# Nanobody substitutions at the surface of a CHAP domain-containing protein

The target was a CHAP domain-containing protein from a Flavobacteriales bacterium, possibly a single domain of it. The site comprised a short helix and neighboring loops, where hydrophobic side chains lay among charged ones.

Target sequence: MAWSATDAVKHAEDNAFATSQKKCAGYVKKALVAGGLAAIDCVHARSCGGGLEAQGFTMVMDQNTDTGTYEKGDVVVIESFADPDGEGKLKGSASGHMAIWNGSIWISDFKQSKDVYPGAGYRMAKPAYKVYRNSGK

Starting nanobody (VHH) sequence: EVQLVESGGGVVQPGGSLRLSCAASGSDFSLYYMAWYRQAPGKQRELVALITIRGKTHSADSVKGRFTISRVNAKDTVYLQMNSLRPEDTALYYCYMLRVLGTDDEDYWGQGTLVTVSS

Modelled complex:
């Protein structure tokens, strides 16, 4: 079995929207399949770490050790969190978040132009995350 | 250029009080959520309190009833009034400013001001 980070990233790039469609895990899973992996078995983004590990990924960084330097094909998994403002203007997420690094930006169901956190609720709450890497290129 | 400058940190005995200030420049302050975070040695930076653009406030459970965030838009300044201080409140306190724009949100950090609570 040959993992292709390039093919996974190209699929993610080709299918990303300008804005979130609230389907980040599904889009990243499809990108991984395009990269030559079996479909990973998880429903919510926050629970996909085990499925990534089953497909040859290992955790290489978390929110405390993140250097901002990633490799193409890296996948981030971000935990769930409650609305940080208590009123839903800064939205929480019960599902968490998942994205793949294309060499320049994180891509989920949309291209994230700023950082690992896909929106303002994430940026305010700063939920924990893990970055996973598959070295079976 | 946007700048955030914190002040008011220092050494205080348990049970004491401090008032932190964060002066913003280079932006329209009224458009931003403002927040205070803290980071103790060896710990993750954590949200302490935030204040919305309309002035509603939210605080972490660990400081609720003891810390109050406020803002004065005419002075481009956010404050954190810290009462009944405890040794576990010892940390570097950071000002944070966030404007929600969607894919290109604007956020900025201050450099931090140190609060030490010890006898």
């Amino acid at each position: 079995m040959a993992w292709s980070a390039t093919d996974a990233v190209k699929h993610a790039e080709d299918n990303a929207f300008a804005t979130s469609q609230k389907k980040c895990a599904g889009y990243v899973k499809k990108a991984l399949v395009a990269g030559g992996l079996a479909a990973i078995d998880c429903v919510h983004a926050r629970s996909c770490g085990g499925g990534l590990e089953a497909q040859g990924f290992t955790m290489v960084m978390d929110q405390n050790t993140d250097t901002g330097t990633y490799e193409k094909g890296d996948v981030v998994v971000i935990e769930s969190f409650a609305d940080p403002d208590g009123e839903g203007k800064l939205k929480g997420s019960a599902s968490g978040h998942m994205a793949i690094w294309n060499g320049s930006i994180w891509i989920s169901d949309f291209k994230q132009s700023k950082d690992v956190y896909p929106g303002a609720g994430y940026r305010m709450a700063k939920p924990a995350y893990k970055v996973y890497r598959n070295s079976g290129k | 250029e946007v700048q955030l400058v914190e002040s008011g940190g220092g050494v205080v005995q348990p049970g004491g009080s401090l008032r932190l200030s964060c002066a913003a420049s280079g932006s329209d302050f009224s458009l931003y959520y403002m927040a205070w975070y803290r980071q103790a040695p060896g710990k993750q930076r954590e949200l302490v309190a935030l204040i919305t653009i309309r002035g509603k406030t939210h605080s972490a459970d660990s400081v609720k009833g003891r810390f109050t965030i406020s803002r004065v838009n005419a002075k481009d300044t956010v404050y954190l009034q810290m009462n009944s201080l405890r040794p576990e409140d010892t940390a570097l306190y950071y000002c944070y400013m966030l404007r929600v724009l969607g894919t290109d949100d604007e956020d900025y950090w201050g450099q931090g001001t140190l609060v030490t609570v010890s006898s």

Residues are numbered sequentially along each chain, not by an antibody scheme. All structures and outcomes were computational predictions, not laboratory results. Each step modified the running best, initially the starting nanobody.

## Step 1: Tyr33Lys

Binder Tyr33, in CDR1, rested against target Leu90. The predicted effect of lysine was strongly unfavorable for binding. No reliable complex emerged, possibly because a flexible, charged chain replaced the ring's packing surface poorly.

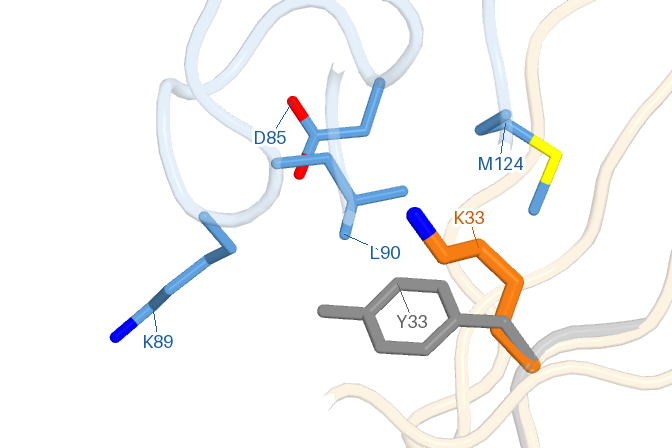
Tyr33Lys overlaid on the earlier pose, with the old side chain gray, the new one orange, and target Asp85, Lys89, Leu90 and Met124 blue. Dashes in these pictures mark polar contacts in a single prediction; the text follows the consensus of the predictions, so the two can differ.

## Step 2: Tyr33Arg

Arginine replaced the same tyrosine beside target Leu90. The computed verdict was greatly reduced binding. Placement was again uncertain, suggesting that a flat guanidinium group could not stand in for the ring.

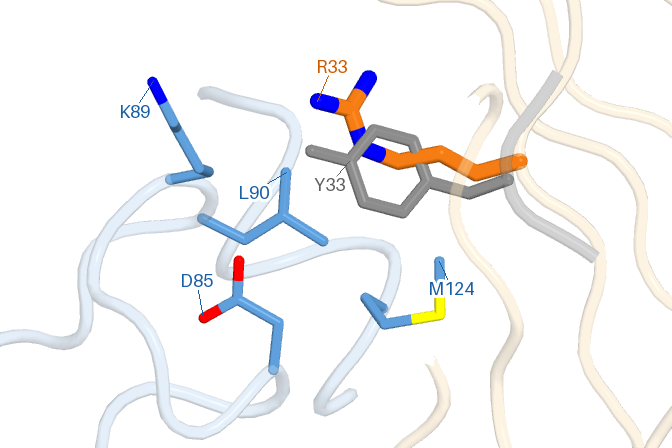
Tyr33Arg with target Asp85, Lys89, Leu90 and Met124.

## Step 3: Tyr33Lys + Arg54Pro + Asp105Ile + Asp107Asn

Binder Tyr33 touched target Leu90, while CDR2 Arg54 had no steady partner. In CDR3, Asp105 hydrogen-bonded to the target's Ala120 backbone and formed a salt bridge with Arg123, and Asp107 paired with target Lys114. The combination appeared highly detrimental to predicted binding. It lacked a dependable pose, as had Tyr33Lys alone, so the other substitutions could not be judged.

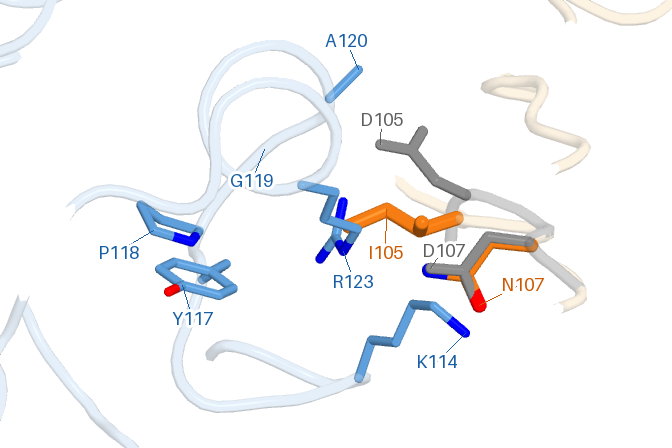
Asp105Ile and Asp107Asn overlaid on the earlier pose, near target Lys114, Ala120 and Arg123.

## Step 4: Leu98Val

Binder Leu98, in CDR3, lay against target Ala120 and Met124. Taken alone, Leu98Val was predicted to bind far less tightly than the running best. Its contacts could not be assigned, but the shorter valine may have failed to reach this hydrophobic patch.

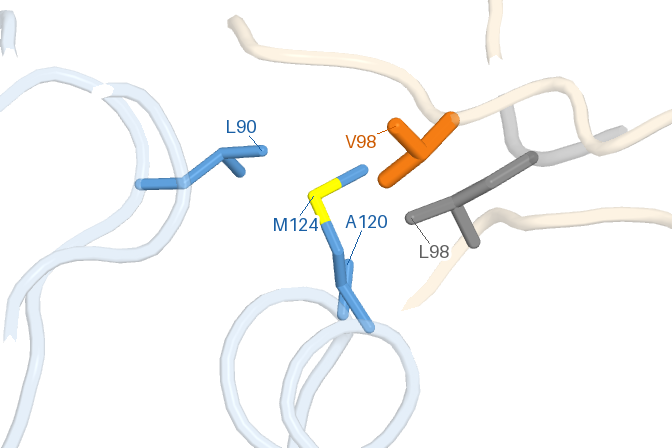
Leu98Val with target Leu90, Ala120 and Met124.

## Step 5: His58Thr

Binder His58, in CDR2, lay on target Asp85 and Gly86, hydrogen-bonding to the Asp85 backbone and to Glu87. The modelled effect was roughly neutral for binding, and the substitution was not kept. Threonine only grazed the loop, but binder Arg54 gained a salt bridge to target Glu87, and binder Lys56 a hydrogen bond to the Gly86 backbone, perhaps compensating.

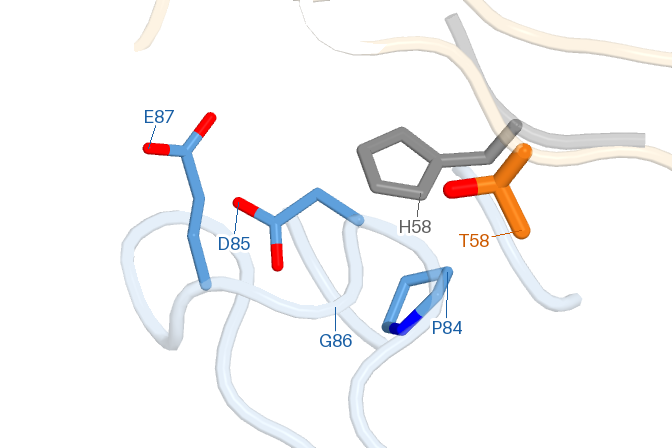
His58Thr with target Pro84, Asp85, Gly86 and Glu87.

## Step 6: Leu50Arg + Thr52Tyr + His58Tyr + Thr103Val

In CDR2, Leu50 contacted target Pro84, Asp85 and Met124, Thr52 brushed target Glu87, and His58 held the same loop. CDR3 Thr103 met target Phe110 and Ser113. The predicted verdict was sharply reduced binding. No trustworthy pose remained; charge beside Met124 or crowding by the tyrosines might have contributed.

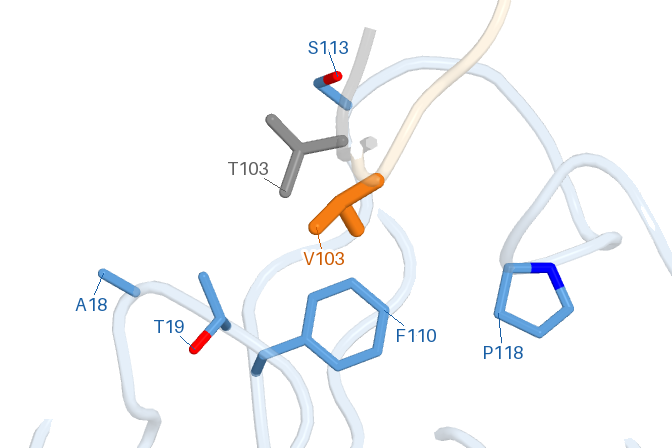
Thr103Val with target Phe110, Ser113 and Pro118.

## Step 7: Leu98Met

Methionine replaced the binder leucine touching target Ala120 and Met124. It appeared largely inconsequential for predicted binding and was not retained. Met98 touched target Leu90 and Ala120, and binder Tyr33 gained contacts with target Asp85 and Met124. Contacts lost by binder Ala35, Val100 and Thr103 may have offset these gains.

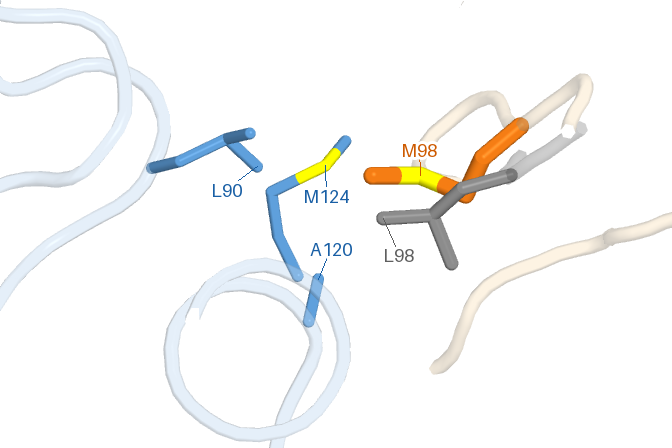
Leu98Met with target Leu90, Ala120 and Met124.

## Step 8: Tyr33Asp + Ile53Lys + His58Arg + Glu106Tyr

Binder Tyr33 and His58 engaged the target's Asp85–Leu90 loop, whereas Ile53 (CDR2) and Glu106 (CDR3) had no stable contacts. This variant was expected to bind much less tightly than the running best. It could not be placed reliably, and loss of the Tyr33 ring was only one possible cause.

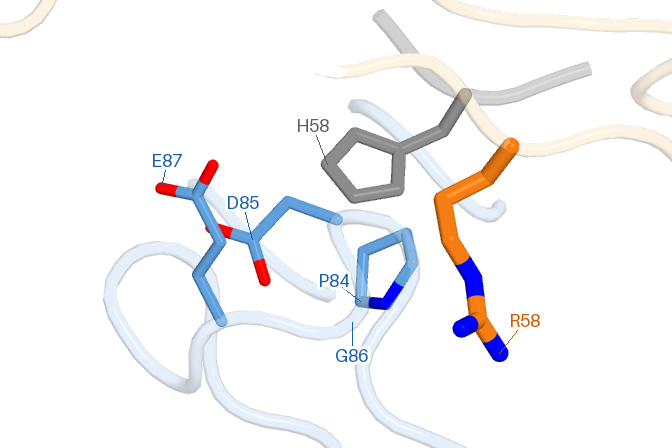
His58Arg with target Pro84, Asp85, Gly86 and Glu87.

## Step 9: Tyr33Glu

Glutamate replaced the binder tyrosine against target Leu90. The computed effect was strongly unfavorable for binding. No clear pose formed, and since both charges had fared badly, ring loss seemed a likelier explanation than the sign of the charge.

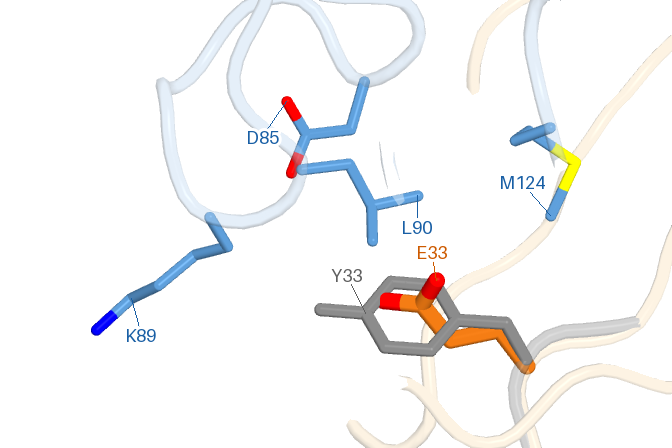
Tyr33Glu overlaid on the earlier pose, near target Asp85, Lys89 and Leu90.

## Step 10: Tyr33Pro

Proline next took this position beside target Leu90. The modelled verdict was greatly reduced binding. The complex was uncertain; besides removing the aromatic ring, proline may have distorted the binder's backbone.

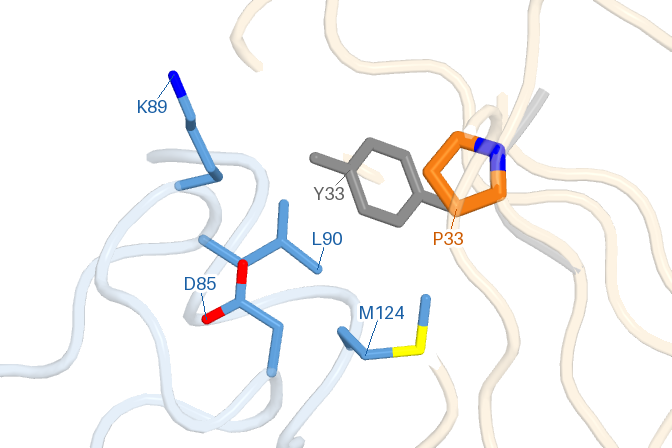
Tyr33Pro overlaid on the earlier pose, near target Asp85, Leu90 and Met124.

## Step 11: Tyr96Arg

Binder Tyr96, in CDR3, leaned on target Met124. Arginine appeared severely detrimental to predicted binding. No convincing arrangement emerged, plausibly because a charge suited the hydrophobic surroundings of Met124 poorly.

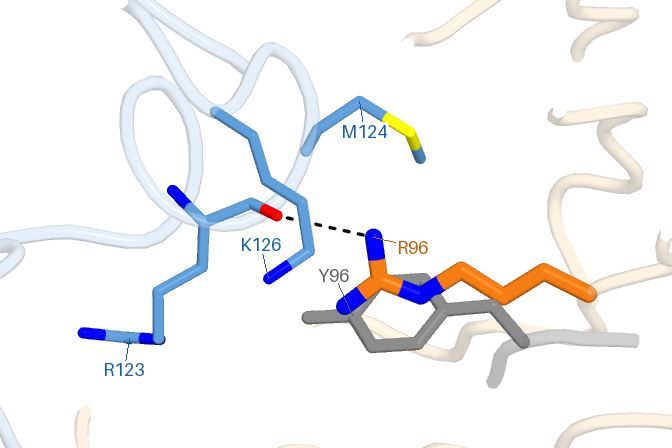
Tyr96Arg with target Arg123, Met124 and Lys126.

## Step 12: Lys56Arg + His58Thr + Leu98Met + Asp104Ser

In CDR2, Lys56 grazed target Glu87 and His58 bonded to target Asp85 and Glu87. In CDR3, Leu98 touched target Ala120 and Met124, and Asp104 hydrogen-bonded to target Ser113. Taken together, the substitutions were predicted to tighten binding, and the variant became the running best.

The pose shifted. Arg56 and Thr58 hydrogen-bonded to the target backbone at Gly86 and Pro84, respectively, Met98 spanned target Leu90 and Met124, and Ser104 had no steady partner. Binder Tyr33 gained a hydrogen bond to target Asp85 and framework Lys43 reached target Asn64, while binder Ala35, Val100 and Thr103 lost contacts. Because His58Thr and Leu98Met had each been about neutral, the gain presumably arose from their combination or involved the other substitutions.

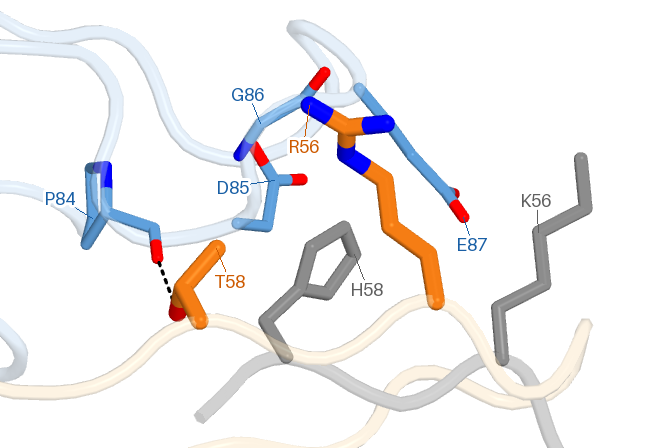
His58Thr and Lys56Arg with target Pro84, Asp85, Gly86 and Glu87.

## Step 13: Asp105Glu

In the shifted pose, binder Asp105 had no consistent target contact. The predicted effect of glutamate was favorable for binding, and it was carried forward. Glu105 formed salt bridges with target Lys114 and Arg123 and touched Ala120, probably because its extra methylene brought the carboxylate within reach.

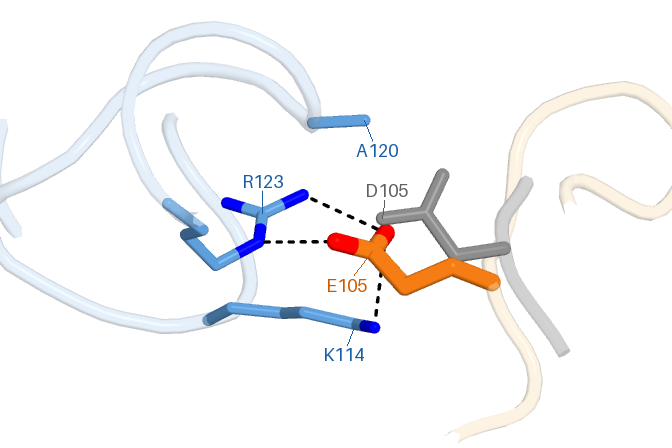
Asp105Glu with target Lys114, Ala120 and Arg123.

## Step 14: Tyr33Thr + Arg54Asn + Arg56Lys + Glu105Leu

Binder Tyr33 engaged target Asp85 and Leu90, Arg54 lay near the target's like-charged Lys89, Arg56 held target Gly86 and Glu87, and Glu105 made the new salt bridges. The computed verdict was greatly reduced binding. The pose became unreliable, perhaps reflecting removal of both the ring and the carboxylate.

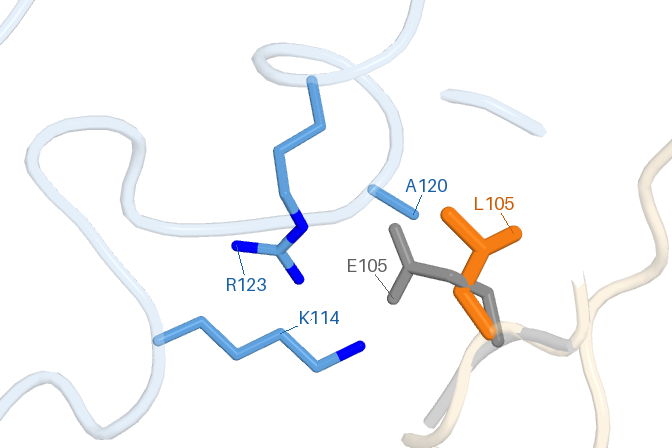
Glu105Leu overlaid on the earlier pose, near target Lys114, Ala120 and Arg123.

## Step 15: Thr52His

Binder Thr52 by then touched and hydrogen-bonded to target Glu87. Histidine appeared detrimental to predicted binding and was dropped. It kept both interactions, while binder Arg56 exchanged packing against Glu87 for a salt bridge. These contacts did not explain the decline.

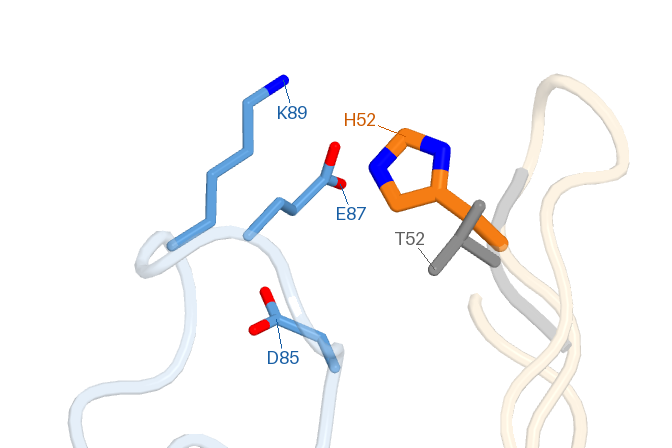
Thr52His with target Asp85, Glu87 and Lys89.

## Step 16: Tyr33Asn + Thr52Phe + Arg56Gly + Glu105Tyr

Binder Tyr33, Thr52 and Arg56 hydrogen-bonded along the target's Asp85–Glu87 stretch, and Glu105 paired with target Lys114 and Arg123. The variant was expected to bind far less tightly than the running best. No credible pose was found, possibly because several polar anchors were removed together.

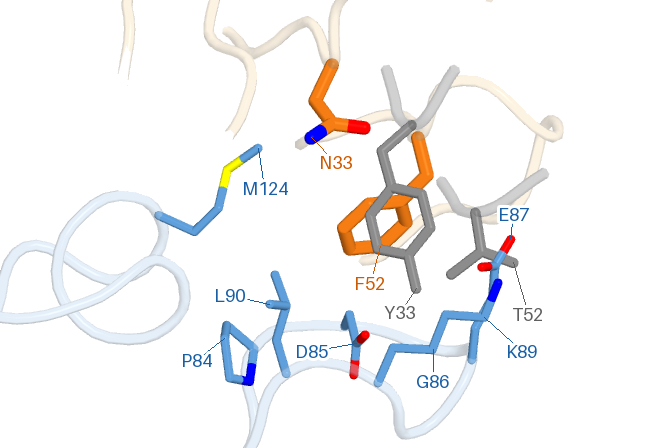
Thr52Phe and Tyr33Asn with target Asp85, Glu87, Leu90 and Met124.

## Step 17: Asp107Gly

Binder Asp107, in CDR3, no longer had a steady target partner. The modelled effect of glycine was favorable for binding, and it was kept. Gly107 made no stable contact either, but binder Ser104 gained a hydrogen bond to target Lys114, and Met98 regained the packing against target Met124 seen in step 12. The benefit was probably indirect, with glycine letting CDR3 settle differently.

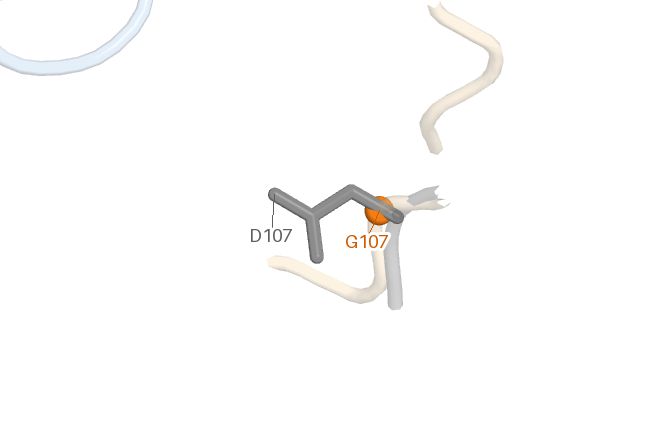
Asp107Gly, with no target residue close enough to be drawn.

## The overall best design

The best design carried Lys56Arg + His58Thr + Leu98Met + Asp104Ser + Asp105Glu + Asp107Gly. It was predicted to bind far better than the starting nanobody, with a confidently modelled interface.

Final sequence: EVQLVESGGGVVQPGGSLRLSCAASGSDFSLYYMAWYRQAPGKQRELVALITIRGRTTSADSVKGRFTISRVNAKDTVYLQMNSLRPEDTALYYCYMMRVLGTSEEGYWGQGTLVTVSS

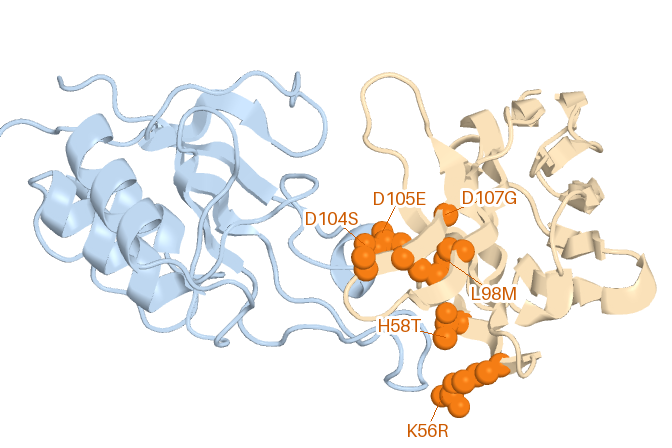
The final complex, with the target pale blue, the binder pale orange and side chains differing from the start as orange spheres.

## What the predictions favored

The predictions favored hydrophobic and aromatic side chains around target Met124, supplied by binder Tyr37, Leu47, Leu50, Tyr96 and Met98. Framework Tyr37, Gln44 and Trp109 also contacted target Lys126, although they were never varied.

Along the target's Pro84–Leu90 loop, they favored tyrosine at binder position 33, for both packing and hydrogen bonding, and polar partners such as Thr52, Arg56 and Thr58. In CDR3, they preferred glutamate at 105, long enough to reach target Arg123, and glycine at 107, with Ser104 meeting target Lys114.

They argued against charge or proline at binder position 33, histidine at 52, arginine at 96 and valine at 98. Every variant lacking Tyr33 was predicted to bind far worse, though no other aromatic residue was tried there.